# Reading an antibody interface with a DUF3562 protein

The target was a DUF3562 domain-containing protein from Mycobacteriaceae, and the sequence used may represent just one domain. The binder was an antibody Fv, made of VH and VL.

Target sequence: MPPRAGISEQTRIAEIERRLMEQFPGISIEVLDAAVREHHSRFQASPIRDFIPLLVEKRVRQELAEASLSHPVA

Starting Fv: VH: QVQLVQSGAEVKKPGSSVKVSCKASGYNGTLGEYSWVRQAPGQGLEYLGYINPFNGNTNYNEKFKGRVTITADKSTSTAYMELSSLRSEDTAVYYCARDLTLVVLNIYEYVWGQGTMVTVSS VL: DVVMTQSPLSLPVTLGQPASISCRSSQSLVSDYGLTYLNWFQQRPGQSPRRLIYKVSNRDSGVPDRFSGSGSGTDFTLKISRVEAEDVGVYYCMQDNPIPRTFGQGTKLEIK

Predicted complex (target, then binder):
């Protein structure tokens, strides 16, 4: 989904976090917030920011999917 | 345990290219970028670039003027770094590394390969 | 590029005494979330580097508690409360945001 004009990047990130909480109710808000912040900060230096919130959402969703598969961490 | 195993040492002539591989084991997912760092004899660490293995996106240290190409093969969990137009000052140990700071998975590891010595001499 | 400047570059220390290594960045490393991606690595002779500290002050798994990191903005410090023989090596700070990632020059710690 393309970003809407006039909506801050931070607001879009907050919307993503809320949506993920609704879709993954077993995750604590503290863990989800930390994961969103971790993935978002990796784009801090990107000059092109239009789709950063969607990229952040993709990365967090992939981590959530891998966690639901219960892969052991050795 | 997460491990990165690199290809063996190489001796190259000026003007040629080298391609170093980095095979991951212990975590085969696509989270966590592969980074490449080099270290000339007796010198410090110098960053070359990274690749996101999920989508193939790369970022390079501009110092290398497009001489470096980083790729990844998801099916083999292997990243590659190719450095072209080699010069004597490119003689170094080349490391791959992977930052596995993954909050949901509760993984907080930064893993380095064993290094690959590349010697450029006439 | 962000320049990372370490001092001292050579650090002879008596066993059991504290050690302190400074790292200064040419610009503030604070992100939009107030996070700072400043890392410390240890490299023993002939070995690959090992991360000690991430995000300024968080110890990596298996790192002894005698290692600690602190700082903010542009000034960062790695401290070893009591130096042991196994601590010999070169210590690097590295910033991981903004791009490109850059390392300090390294500080060689040796036992005198």
């Amino acid at each position: 989904m393309p970003p809407r004009a006039g909506i801050s990047e931070q607001t879009r990130i907050a919307e993503i976090e809320r949506r993920l909480m609704e879709q993954f109710p077993g995750i604590s808000i503290e863990v989800l917030d930390a994961a969103v912040r971790e993935h978002h900060s990796r784009f801090q230096a990107s000059p092109i920011r239009d789709f950063i919130p969607l990229l952040v959402e993709k990365r967090v969703r992939q981590e959530l999917a891998e966690a639901s598969l219960s892969h052991p961490v050795a | 345990q997460v491990q990165l195993v690199q290809s063996g040492a190489e001796v190259k002539k000026p003007g040629s290219s080298v391609k170093v591989s980095c095979k991951a084991s212990g975590y085969n997912g696509t989270l966590g970028e592969y980074s490449w760092v080099r270290q000339a004899p007796g010198q410090g660490l110098e960053y070359l670039g990274y690749i996101n293995p999920f989508n193939g996106n790369t970022n390079y240290n501009e110092k290398f003027k497009g001489r470096v190409t980083i790729t990844a093969d998801k099916s083999t969990s292997t990243a590659y770094m190719e450095l072209s137009s080699l010069r004597s000052e490119d003689t170094a140990v080349y490391y791959c590394a992977r930052d596995l700071t993954l909050v949901v998975l509760n993984i907080y590891e930064y893993v380095w390969g064993q290094g690959t010595m590349v010697t450029v001499s006439s | 590029d962000v320049v990372m400047t370490q001092s001292p570059l050579s650090l002879p220390v008596t066993l059991g005494q504290p050690a302190s290594i400074s790292c200064r960045s040419s610009q503030s490393l604070v992100s939009d979330y107030g996070l700072t991606y400043l890392n410390w690595f240890q490299q023993r002779p002939g070995q690959s580097p090992r991360r000690l500290i991430y995000k300024v002050s968080n110890r990596d798994s298996g790192v002894p508690d005698r290692f600690s990191g602190s700082g903010s903005g542009t000034d960062f410090t790695l401290k070893i409360s009591r130096v042991e023989a196994e601590d010999v090596g070169v210590y690097y700070c590295m910033q991981d945001n903004p791009i490109p990632r850059t390392f300090g020059q390294g500080t060689k710690l040796e036992i005198k």

The site was mostly helical. It mixed charged target residues, including R37, E38, R42, R59 and E63, with nonpolar ones such as A34, A35 and L64. Numbering is sequential along each chain, and antibody residues are marked VH or VL.

All structures and changes in binding described here were computed, not measured. Each trial made one or two substitutions in the template, the best design up to that point, and was compared with it.

## Contacts with target Q62 and the E38 helix

Trial 1 made VH F54Y in CDR-H2, where the phenylalanine lay against target Q62. Predicted affinity was essentially unchanged, and the template was kept. Tyrosine made the same contact, suggesting that its hydroxyl added little.

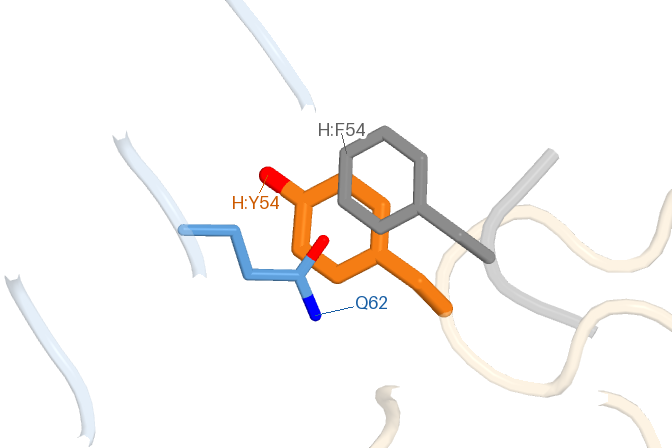
VH F54Y beside target Q62, with the old side chain gray, the new one orange and the target blue. The close-ups each come from a single predicted structure, whose polar contacts are dashed; the text goes by what most predictions agree on, which may be fewer bonds.

Trial 2 combined VH T101Y in CDR-H3 with VL N97L in CDR-L3. The threonine had touched target E38, while the asparagine had hydrogen-bonded to target Q44 and the S41 backbone. Predicted affinity increased, and this became the template. Tyrosine rested against target H39 and R42, whereas leucine gave up the hydrogen bonds. The broad ring may have improved packing, but neither substitution was tested alone.

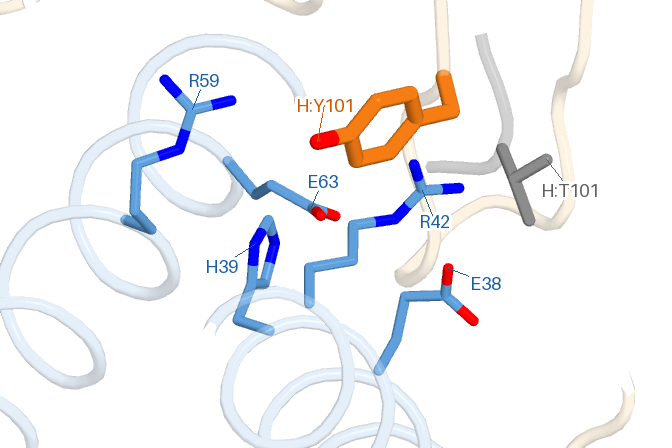
VH T101Y with target E38, H39, R42, R59 and E63.

Trial 3 introduced VL K55H in CDR-L2, replacing a lysine that formed a salt bridge with target E38. It was predicted to be harmful and was dropped. Histidine only grazed E38, probably because it is shorter than lysine and mostly uncharged at neutral pH.

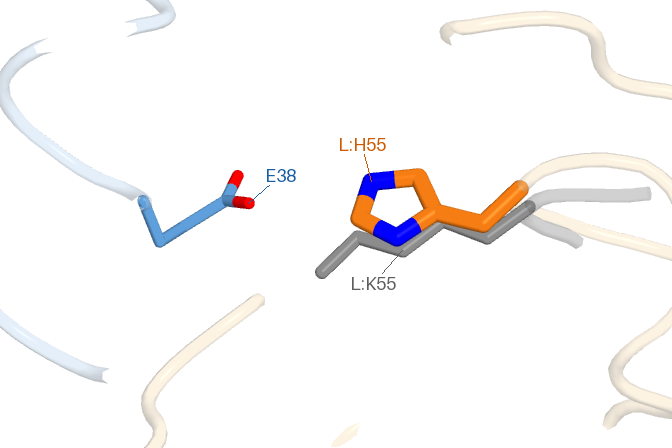
VL K55H next to target E38.

## The VH loops between target E38 and E63

Trial 4 paired VH Y101L with VH V103E in CDR-H3. The tyrosine had contacted target H39 and R42, and the valine A34, A35, E38 and E63. The pair was expected to reduce affinity, so the template stood. Leucine touched target E38 instead. Glutamate kept a backbone hydrogen bond to E63 but brought negative charge near E38. Repulsion, lost ring packing or both could have been responsible.

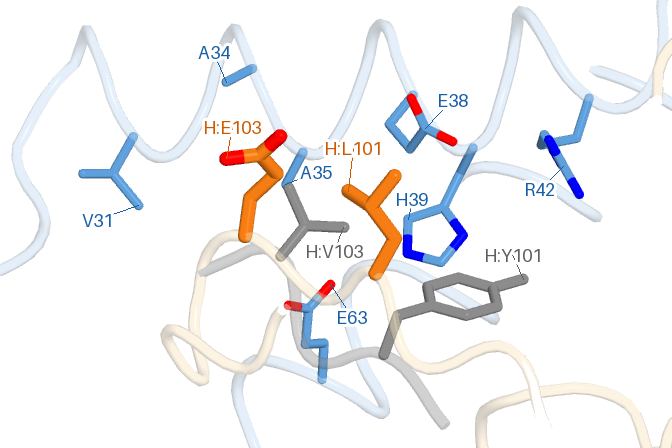
VH Y101L and V103E among target A34, A35, E38, H39, R42 and E63.

Trial 5 tested VH L31H in CDR-H1 with VH N52E in CDR-H2. The leucine had leaned on target Q62 and E66, and the asparagine had hydrogen-bonded to R59. Predicted affinity held steady, and neither was adopted. Histidine met target R59 and E63, and glutamate formed a salt bridge with R59. The loss of the bridge between VH D99 and target R42 may have offset these contacts.

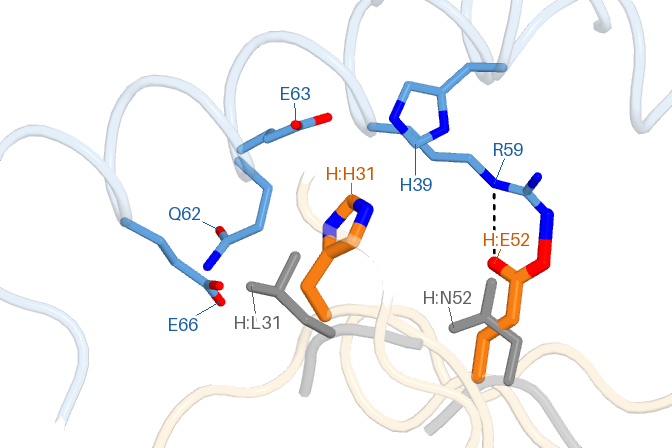
VH L31H and N52E near target R59, Q62, E63 and E66.

Trial 6 joined VH L31H to VH Y101R, replacing the leucine at target Q62 and E66 and the ring at H39 and R42. Predicted affinity decreased sharply, and both were discarded. Histidine touched target E63, while arginine paired with E38 but sat near the positive R42. VH D99 again lost its salt bridge. Since the histidine had been tolerated in trial 5, repulsion at the arginine was a plausible, though not isolated, cause.

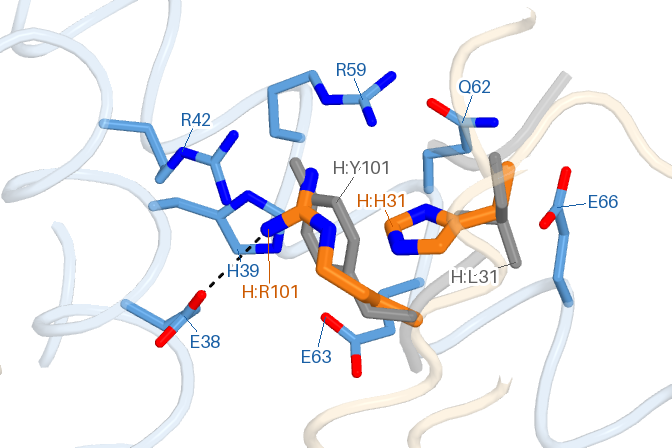
VH L31H and Y101R with target E38, H39, R42, Q62, E63 and E66.

Trial 7 made VH G29F at a CDR-H1 glycine with no stable target contact. The substitution was expected to enhance affinity and entered the template. Phenylalanine made no lasting contact either, but VH Y101 gained a backbone hydrogen bond with target R59, VH L102 reached target E66, and VH V104 reached target I27. The effect may have been indirect, since replacing a flexible glycine can reshape a loop and its neighbours.

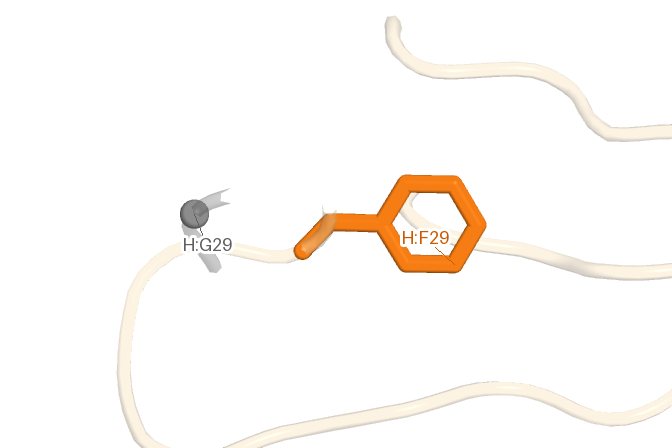
VH G29F, with the old binder laid onto the new pose and no target residue near enough to draw.

Trial 8 placed VH V104E in CDR-H3. The valine had nestled among target I27, V31, E63 and L64, with a backbone hydrogen bond to E63. A large decrease in predicted affinity followed, so valine stayed. Glutamate touched target V31, L64 and A67 but lost the hydrogen bond. A carboxylate was probably costly to bury in this largely nonpolar patch beside an acidic residue.

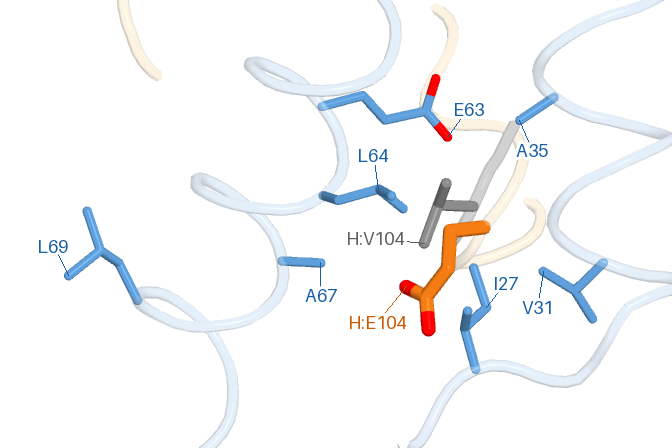
VH V104E among target I27, V31, E63, L64 and A67.

Trial 9 combined VH Y101F and VH V103A. The tyrosine had contacted target H39, R42 and R59, and the valine A35, E38 and E63. The pair was predicted to be harmful and was set aside. Both new residues preserved those contacts, but neighbouring VH V104 lost target I27 and V31. Trimming the side chains may have changed how the loop sat, although their effects could not be separated.

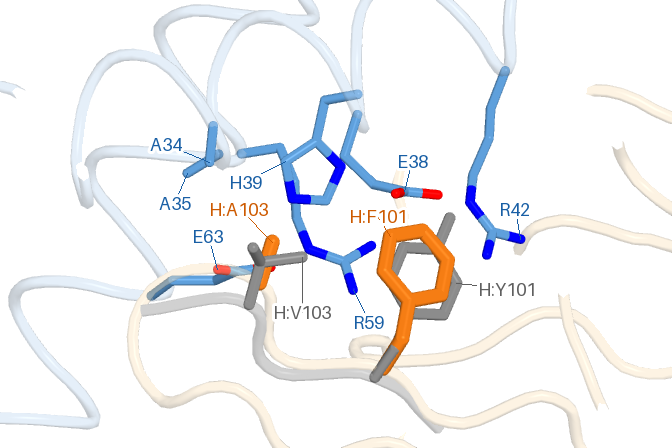
VH Y101F and V103A with target A35, E38, H39, R42, R59 and E63.

Trial 10 tested VH T30L in CDR-H1 with VH Y101D. The threonine had hydrogen-bonded to target Q62, and the tyrosine had engaged H39, R42 and R59. These substitutions were expected to reduce affinity greatly and were not kept. Leucine scarcely reached Q62, and aspartate had no consistent partner. Lost hydrogen bonding and lost packing probably both contributed.

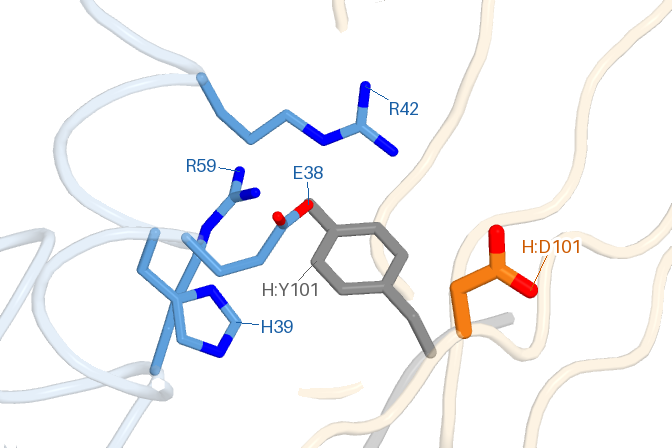
VH Y101D with target E38, H39, R42 and R59.

## CDR-L1 and the VH loops

Trial 11 paired VH V104D with VL S31F in CDR-L1. The valine had occupied the patch formed by target I27, V31, E63 and L64, and the serine had hydrogen-bonded to S41. Predicted affinity decreased steeply, leaving the template in place. The complex could not be modelled reliably, so new contacts were unknown. An acid in the nonpolar patch would fit trial 8, but the bulky phenylalanine may also have mattered.

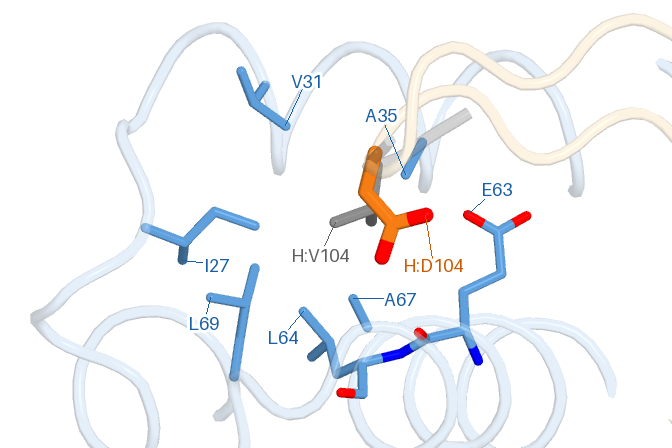
VH V104D laid onto the earlier design's pose, near target I27, V31, E63 and L64.

Trial 12 introduced VH N55D in CDR-H2 and VL Y33E in CDR-L1. The asparagine had touched target L55. The tyrosine had covered target R37, H40 and S41, with a hydrogen bond to H40 and a backbone one to R37. The pair was predicted to be helpful and was carried forward. Aspartate formed a salt bridge with target R59, and glutamate formed one with R37 while keeping both hydrogen bonds. Matching acids to arginines probably helped, though each one's share was unknown.

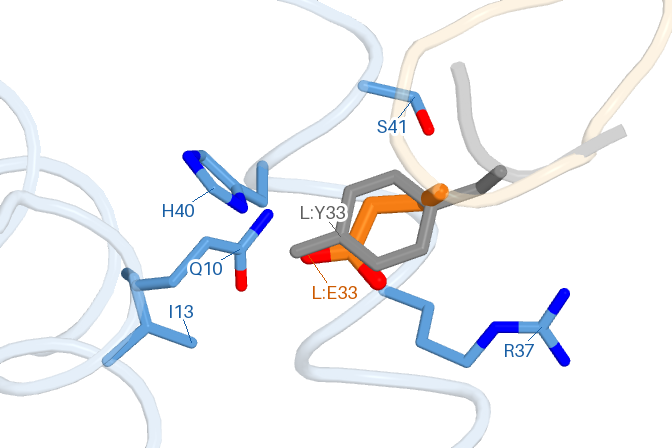
VL Y33E beside target Q10, I13, R37, H40 and S41.

Trial 13 combined VH Y101T with VL L35N in CDR-L1. The tyrosine had lain against target E38, H39 and R42, and the leucine against R37 and E38. Predicted affinity hardly moved, and the template was retained. Both replacements made only glancing contact, while VH V104 gained target I27 and VH L105 gained target E63 and E66. That repacking may have compensated, and the ring appeared dispensable in this setting.

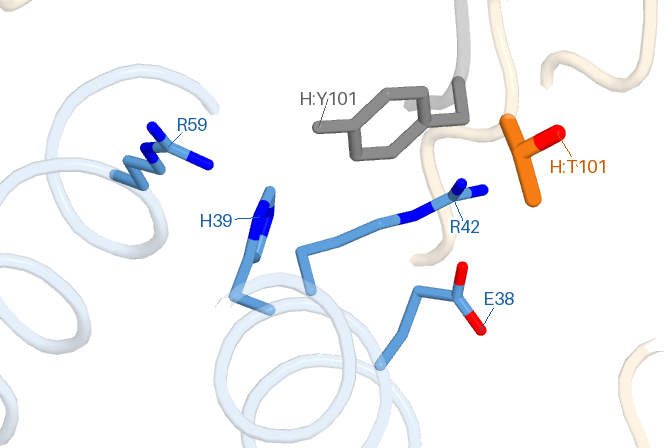
VH Y101T with target E38, H39, R42 and R59.

## CDR-H2, CDR-L3 and neighbouring loops

Trial 14 made VH N57V in CDR-H2 and VL P98Q in CDR-L3. The asparagine had only brushed target F43 and R59, and the proline A45. Predicted affinity increased, and both joined the template. Valine lightly touched target L55 and R59, glutamine stayed at the fringe of A45, and VL E33 lost its salt bridge to target R37. These contacts did not explain the gain.

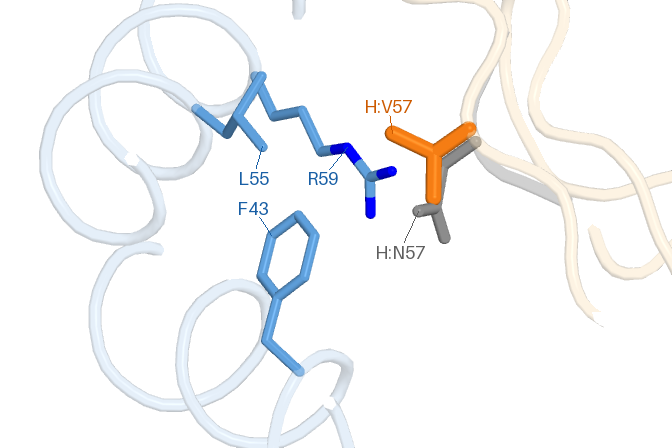
VH N57V near target F43, L55 and R59.

Trial 15 tested VL Q98L, where the glutamine skimmed target A45. It was predicted to be harmless but offered no advantage, so glutamine remained. Leucine made equally little contact, suggesting that polarity mattered little here.

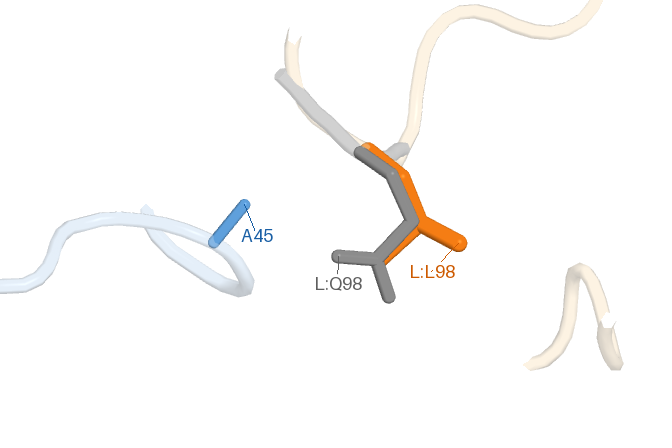
VL Q98L next to target A45.

Trial 16 paired VH Y50F in CDR-H2 with VL Y37V in CDR-L1. The VH tyrosine had just reached target R42, while the VL tyrosine had hydrogen-bonded to E38 and pressed against E38, S41 and R42. Predicted affinity stayed level, and the pair was not adopted. Neither replacement held a stable target contact, so the lost interactions may have contributed little on balance.

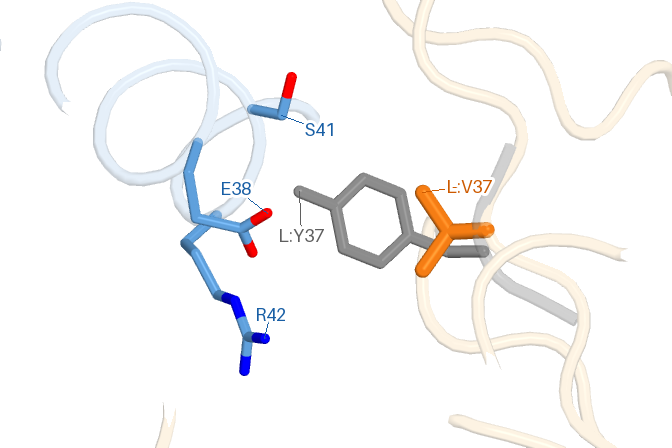
VL Y37V with target E38, S41 and R42.

Trial 17 combined VH E33D in CDR-H1 with VH N52Y. The glutamate had formed a salt bridge with target R42, and the asparagine had rested on R59. Little change in affinity was expected, and the template stood. The shorter aspartate lost the bridge, while tyrosine still touched R59. VL E33 regained its bridge to target R37, possibly balancing the loss.

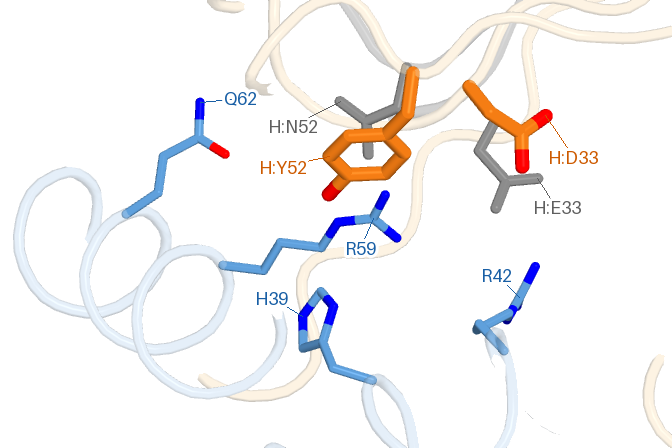
VH E33D and N52Y with target H39, R42, R59 and Q62.

## The whole interface

The best design overall came from trial 14. It carried VH G29F, N55D, N57V and T101Y, with VL Y33E, N97L and P98Q. Its predicted affinity was far above that of the start, and its interface was modelled with confidence.

Final Fv: VH: QVQLVQSGAEVKKPGSSVKVSCKASGYNFTLGEYSWVRQAPGQGLEYLGYINPFDGVTNYNEKFKGRVTITADKSTSTAYMELSSLRSEDTAVYYCARDLYLVVLNIYEYVWGQGTMVTVSS VL: DVVMTQSPLSLPVTLGQPASISCRSSQSLVSDEGLTYLNWFQQRPGQSPRRLIYKVSNRDSGVPDRFSGSGSGTDFTLKISRVEAEDVGVYYCMQDLQIPRTFGQGTKLEIK

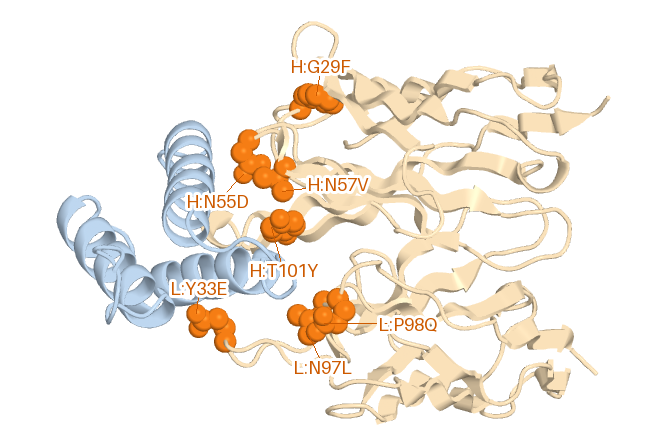
The final complex, with the target pale blue, the binder pale orange and side chains that differ from the start as orange spheres.

The predictions favored a nonpolar CDR-H3 at the centre of the site. VH V103 lay against target A34, A35 and E38, VH V104 lay against target V31 and L64, and both made backbone hydrogen bonds to target E63. Tyrosine at VH 101 covered target E38, H39 and R42, although threonine did as well in one pairing.

Around that centre, they favored complementary charge, most clearly lysine at VL 55 opposite target E38. Acids at VH 55 and VL 33, near target R59 and R37, were favored as a pair. Positions with little target contact also counted, with phenylalanine at VH 29 favored alone and VH V57 together with VL Q98.

The predictions argued most strongly against an acid at VH 104. Variants with either charge at VH 101, or with glutamate or alanine at VH 103, were also disfavored, though each carried a second substitution. Overall, they favored keeping charge out of the nonpolar centre and placing it where the target offered an opposite charge.